The starting design was a nanobody against a PrcB family protease complex subunit from Thermoactinomycetaceae, and it lay across the target's strands using all three CDRs and part of its framework.

Target: MSSQRQRSFEPKFRIISLKEQKKLPLSVTEWVHERKTVRGVSEYRRNKYSYLMISLGSRPNPGYRLELVKVETGRKETAVFVEEKFPLPGRMYPQVVVYPYLLAEVRGPVQVCLIRPDQSVVPFS

Starting nanobody: QVQLQESGGGLVQAGGSLRLSCAASGGTSRIAIMGWFRQAPGKEREFVAASLVFLDSTYYADSVRGRFTISRDNAKNTVYLEMNSLKPEDTAVYYCAAFPRNRGDSSDNGRSEFWGQGTQVTVSS

Predicted complex (target, then binder):
């Protein structure tokens, strides 16, 4: 048994895959379902960590997507960079409302940053 | 309220260099991102570079990447833009901008960005 591997590294930010999300407590999955409809950053606090959701809110078709670009961890805070992807020109999409989001487990303060199409970087809101 | 003061603009020949400075005062502990934008006559304001206050992360527009460097002196609450290999296309008024941290659930906070007065950069051919 290597306790070094277990003890040494707890990531400050970890994406929770859709597969893993199916195994989360009902209270968390109900919170995700409710909050994904509202654009912004939401936090569900736990004792040692939080669930963090980054949501675009309601978008008119599946061509709208939220993507993680990178995560940079500092001593005091973590910066999380996301991009909104838009429907590709000339491609057809079903007319189905979507709620693109990312869910993560976080430890410590996080600043979520949006990279805009003009390449500017601003706080996500 | 955060106040931003730019300096360092001027006239320079193509291929030359300039260093812009932006000193921030008043409530600066709430700033998450500082950066530079520019506006040429008759054009829309465009992004140049951004720096996160609590990390060494930097972002650049494609048109300036490799030629411009943003940096920060946290002791002075000042950001810099080192501009090298200047081209006539870089001629513009350069504006410093500061973006406060996300407030989470606060809908009453209307403060999303702060701007300096601008400094003129003119690159002659």
């Amino acid at each position: 048994m290597s306790s070094q591997r277990q003890r040494s590294f707890e990531p400050k930010f970890r994406i929770i895959s859709l597969k893993e999300q199916k195994k989360l407590p009902l209270s968390v999955t109900e919170w995700v379902h409710e909050r994904k409809t509202v654009r912004g950053v939401s936090e569900y606090r736990r004792n040692k960590y939080s669930y963090l959701m980054i949501s675009l809110g309601s978008r008119p078709n599946p061509g709208y997507r939220l993507e993680l670009v990178k995560v940079e961890t500092g001593r005091k805070e973590t910066a999380v960079f996301v991009e909104e992807k838009f429907p590709l020109p000339g491609r057809m999409y079903p007319q189905v409302v979507v709620y693109p989001y990312l869910l993560a487990e976080v430890r410590g303060p996080v600043q979520v940053c949006l990279i805009r199409p003009d390449q500017s970087v601003v706080p996500f809101s | 309220q955060v106040q931003l003061q730019e300096s360092g603009g001027g006239l320079v020949q193509a291929g030359g260099s300039l260093r812009l400075s932006c000193a921030a005062s008043g409530g600066t502990s709430r700033i998450a991102i500082m950066g530079w934008f520019r506006q040429a006559p008759g054009k829309e304001r465009e992004f140049v570079a951004a720096s996160l206050v609590f990390l060494d992360s930097t972002y650049y527009a494609d048109s300036v990447r490799g030629r411009f460097t943003i940096s920060r002196d946290n002791a002075k609450n000042t950001v810099y833009l080192e501009m090298n290999s200047l081209k006539p296309e870089d001629t513009a008024v350069y504006y410093c901008a500061a973006f406060p941290r996300n407030r989470g659930d606060s809908s009453d906070n209307g403060r999303s960005e702060f701007w300096g007065q601008g400094t003129q950069v003119t690159v002659s051919s």

Structures and binding effects all came from computational prediction, and none was measured. Numbering runs sequentially along each chain, not by an antibody scheme.

The binder's Ile33 and Phe99 covered a hydrophobic stretch of the target, Val121 to Pro123. CDR2 lay over the target's Glu72, Ala79 and Phe81, while framework residues Phe37, Phe47 and Asp62 met the target around Gln119 and Ser120. Each variant was compared with the reference, the best design up to that point.

A32H changed a CDR1 alanine that rested against the target's Gln111. The predicted loss was large, and the variant had no reliable binding pose. An imidazole ring may fit poorly where a methyl group had sat.

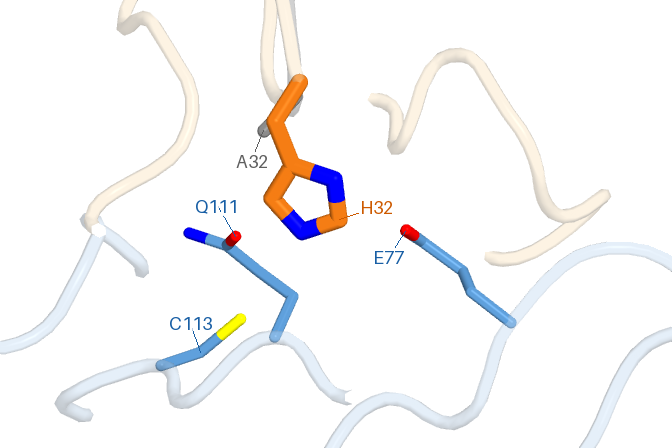
A32H beside target Glu77, Gln111 and Cys113, with the old side chain gray, the new one orange and the target's residues blue. In every panel, a dashed line is a polar contact in that particular model; the description keeps to bonds found in a majority of the models.

I33N replaced the isoleucine lying on the target's Val121, Val122 and Pro123. A large predicted loss followed, again without a dependable pose. A polar amide probably pays to shed its water here and finds little to hydrogen-bond with.

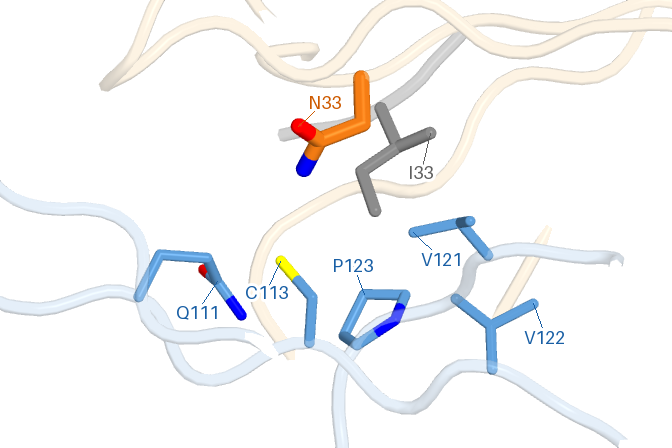
I33N, laid onto the reference pose, with target Gln111, Cys113 and Val121 to Pro123.

A32Y returned to the alanine facing target Gln111 and gave a predicted loss. Tyrosine still touched Gln111, but the binder's Asp62 stopped packing against target Gln119. The ring may have nudged the whole nanobody, although size alone cannot explain why the smaller histidine fared worse.

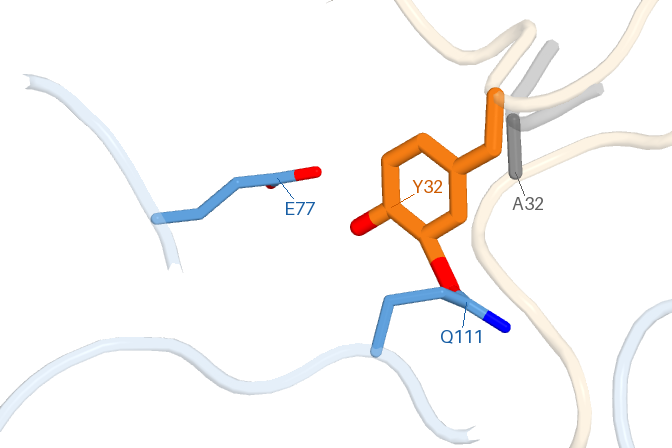
A32Y with target Glu77 and Gln111.

S57R+F99Y+S106P changed a serine hydrogen-bonded to target Glu72, the phenylalanine on target Val122 and Pro123, and a serine with no stable contact. Together they brought a predicted loss. Arg57 formed a salt bridge with Glu72 and Tyr99 kept the old partners, but the binder's Ala32, Tyr59 and Asp62 each gave up a packing contact. The new ion pair may have come with poorer seating overall.

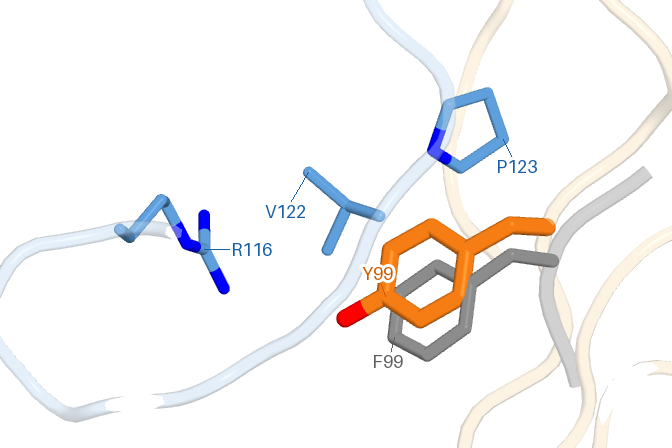
F99Y with target Arg116, Val122 and Pro123.

F99I+R101Y+N102I altered that same phenylalanine, an arginine salt-bridged to target Glu77, and an asparagine that only grazed the target. The result was a large predicted loss with no trustworthy pose. Removing an aromatic ring and an ion pair together could account for it, but their shares cannot be separated.

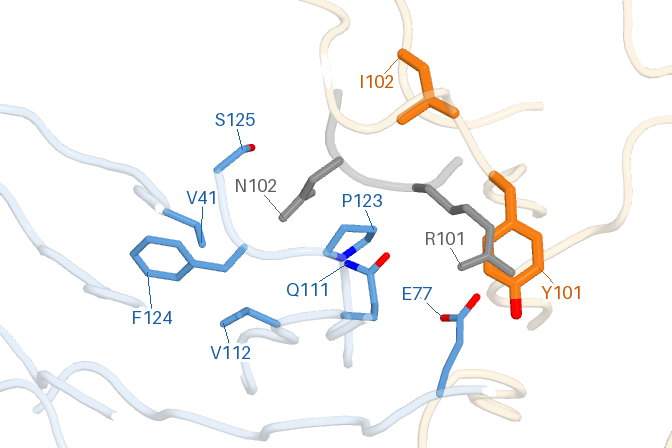
R101Y and N102I, laid onto the reference pose, with target residues including Glu77, Gln111 and Phe124.

P100L changed a CDR3 proline in marginal contact with target Pro123. It produced a predicted gain and became the reference. Leucine touched Pro123 just as lightly, so the contacts offer no explanation; perhaps the loop settled better without proline's backbone constraint.

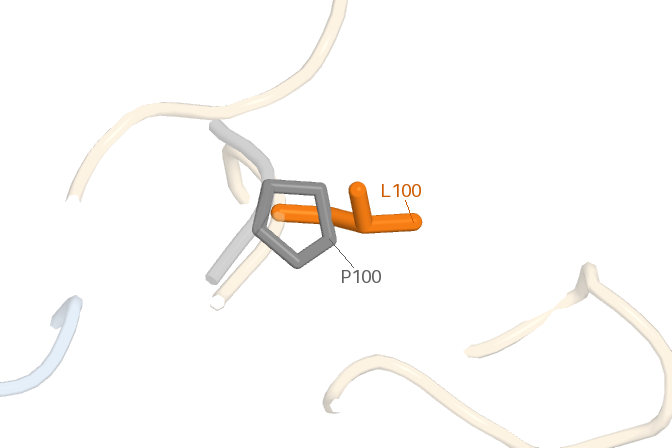
P100L, with no target residue near enough to draw.

G104K put lysine in place of a CDR3 glycine that had no lasting contact. Predicted binding was essentially unchanged, and the reference stayed. The lysine found no steady partner either.

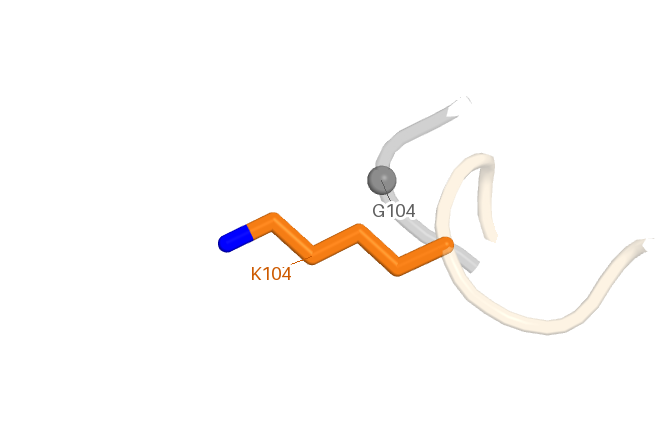
G104K, with no target residue near enough to draw.

V53T+G104K+N109P changed three residues, none in stable contact with the target. This was a predicted gain, and all three were carried forward. Lys104 now formed a salt bridge with target Glu43 and packed against it and the target's Val41 and Leu52. The binder's Asp105 also paired with target Arg35, made a backbone hydrogen bond to Val41 and touched Ser42, while binder Leu55 left target Ala79. Thr53 and Pro109 made no steady contact. Since lysine alone had done nothing, one or both probably helped position CDR3, with proline's rigidity a plausible cause.

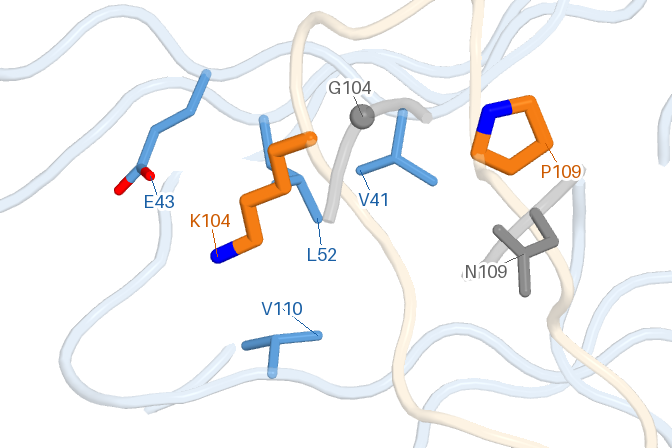
G104K and N109P, with the old binder laid onto the new pose, beside target Val41, Glu43, Leu52 and Val110.

S57G removed the hydroxyl that bonded to target Glu72. The prediction barely moved, and serine was kept. Glycine made no stable contact, while binder Leu55 regained target Ala79, so the hydrogen bond was apparently minor or easily offset.

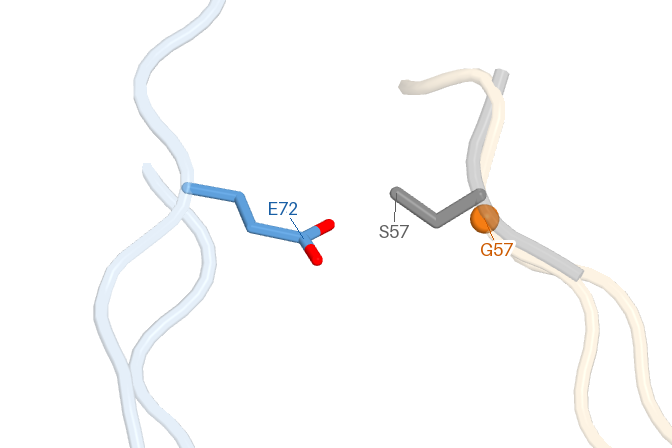
S57G with target Glu72.

I33V shortened the side chain on target Val121 to Pro123. There was no appreciable predicted change, and isoleucine stayed. Valine retained only Pro123. Set beside the asparagine result, this suggests that hydrophobic character mattered more than full coverage.

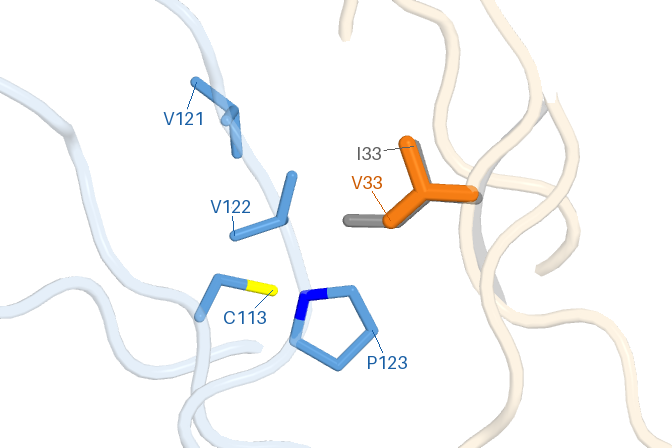
I33V with target Cys113 and Val121 to Pro123.

Y59W replaced a CDR2 tyrosine that packed on the target's Lys70, Phe81 and Val121 and, in this reference, hydrogen-bonded to Glu72. A predicted gain made it the new reference. Tryptophan gave up the hydrogen bond but kept those packing partners and reached target Ile115. Binder Lys104 lost its packing yet held its salt bridge. The broader indole probably covered this hydrophobic patch better.

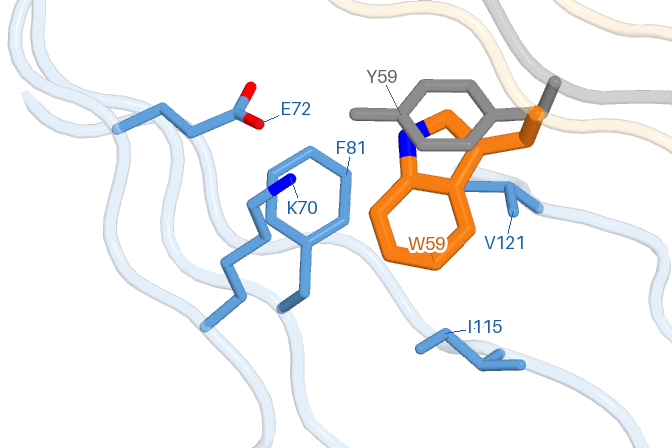
Y59W with target Lys70, Glu72, Phe81, Ile115 and Val121.

L52F+F54Y+K104Q changed the binder's leucine on target Phe81, its phenylalanine on target Glu77, Ala79 and Gln111, and the lysine paired with target Glu43. The predicted loss was large. Phe52 added target Val121, but Tyr54 shifted toward Arg75 and Lys76, leaving Ala79 and Gln111, and Gln104 only brushed Glu43 and Arg45. The missing salt bridge and a rearranged CDR2 may both have contributed.

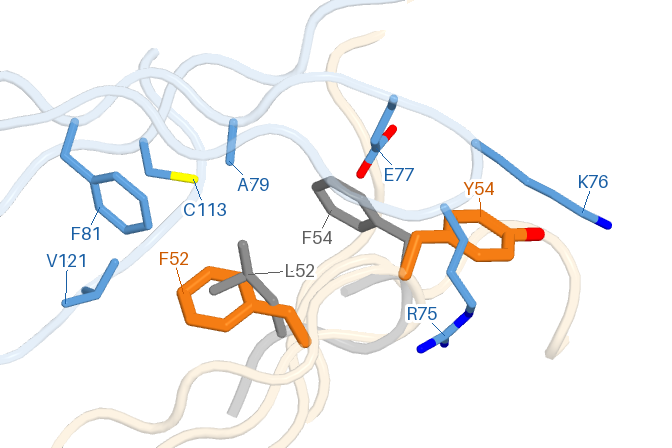
L52F and F54Y with target residues including Arg75, Glu77, Phe81 and Val121.

A32T+L55R+W59Y altered the alanine on target Gln111, the leucine on target Glu72 and Ala79, and the new tryptophan. It came out as a large predicted loss. Thr32 still met Gln111, and Arg55 gained a salt bridge to Glu72 and several hydrogen bonds to the target backbone. However, Tyr59 lacked the Lys70 and Ile115 contacts, and binder Leu52 came off target Phe81. The polar additions apparently did not make up for the lost packing.

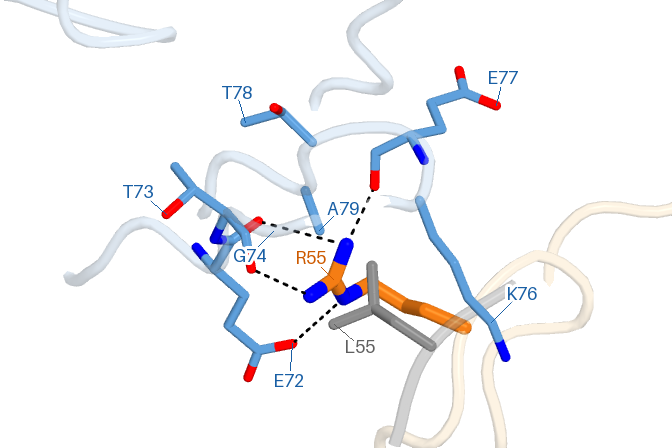
L55R with target Glu72 to Gly74 and Lys76 to Ala79.

N102L replaced an asparagine that by now hydrogen-bonded to target Gln111 and the backbone of Phe124. Predicted binding stayed level, so asparagine remained. Leucine rested on target Ser125, and binder Leu55 picked up target Gly74. The hydrogen bonds seemed exchangeable for modest packing.

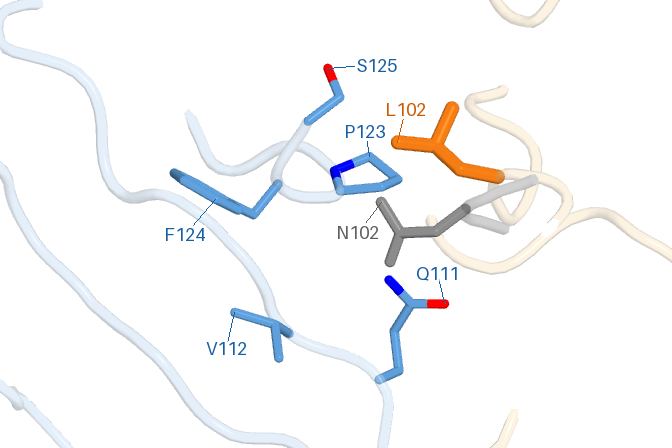
N102L with target Gln111, Val112 and Pro123 to Ser125.

F54N changed the ring lying on target Glu77, Ala79 and Gln111. The predicted effect was negligible, and phenylalanine was retained. Asn54 touched Lys76 and hydrogen-bonded to Glu77, while binder Leu55 spread onto target Thr73, Gly74 and Glu77. Binder Asn102 lost its bond to Gln111. Leu55's extra contacts may have compensated for the missing ring.

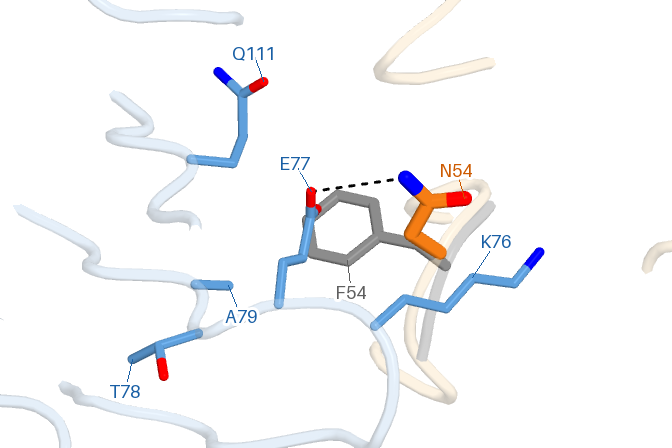
F54N with target Lys76 to Ala79 and Gln111.

F54Y+L55Y+F99I changed that CDR2 phenylalanine, the leucine on target Glu72 and Ala79, and the phenylalanine on target Val122 and Pro123. A large predicted loss resulted, and no pose could be relied on. Adjacent tyrosines may have crowded CDR2 while isoleucine covered less of the hydrophobic stretch, but none of these changes was tested alone.

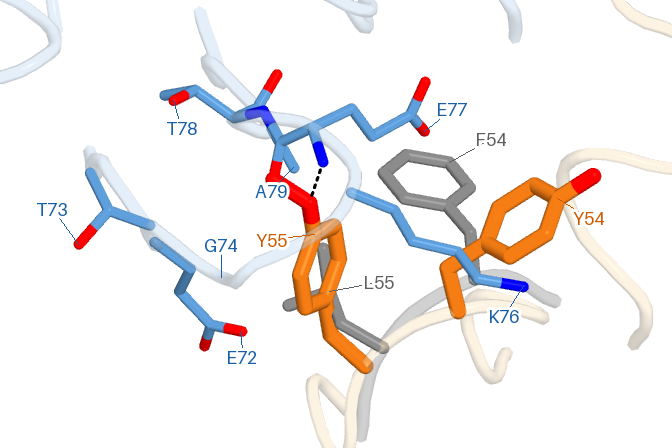
F54Y and L55Y with target Glu72 to Gly74 and Lys76 to Ala79.

The best design was V53T+Y59W+P100L+G104K+N109P, a large predicted gain over the start with a confidently modelled interface.

Final nanobody: QVQLQESGGGLVQAGGSLRLSCAASGGTSRIAIMGWFRQAPGKEREFVAASLTFLDSTWYADSVRGRFTISRDNAKNTVYLEMNSLKPEDTAVYYCAAFLRNRKDSSDPGRSEFWGQGTQVTVSS

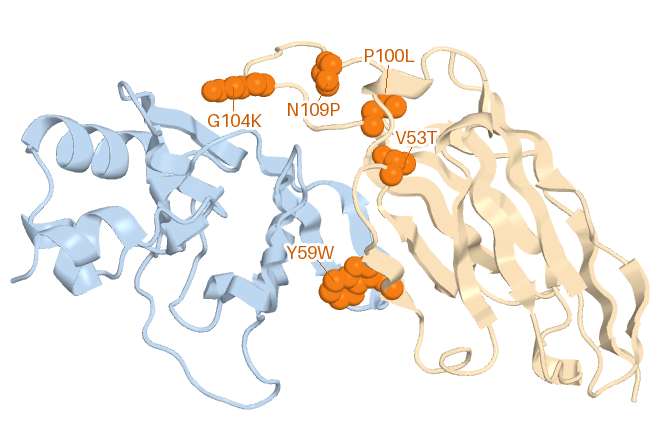
The final complex, with the target pale blue, the binder pale orange and the changed side chains as orange spheres.

For this target, the predictions favor hydrophobic coverage of its strands: tryptophan at binder position 59 over target Phe81, Ile115 and Val121, isoleucine or valine at 33 against Pro123, and alanine at 32 beside Gln111. Phe99 and Leu55 look worth keeping, though they were only replaced in combinations, and the framework contacts to target Gln119 and Ser120 were retained without being tested directly.

Around that core, the predictions favor leucine over proline at binder position 100, and Lys104 toward target Glu43 when accompanied by Thr53 and Pro109. Arg101 kept its pairing with target Glu77, while binder positions 54, 57 and 102 each tolerated a quite different side chain. The predictions argue against rings at 32, a polar amide at 33, and combinations that trade packing for a salt bridge to target Glu72.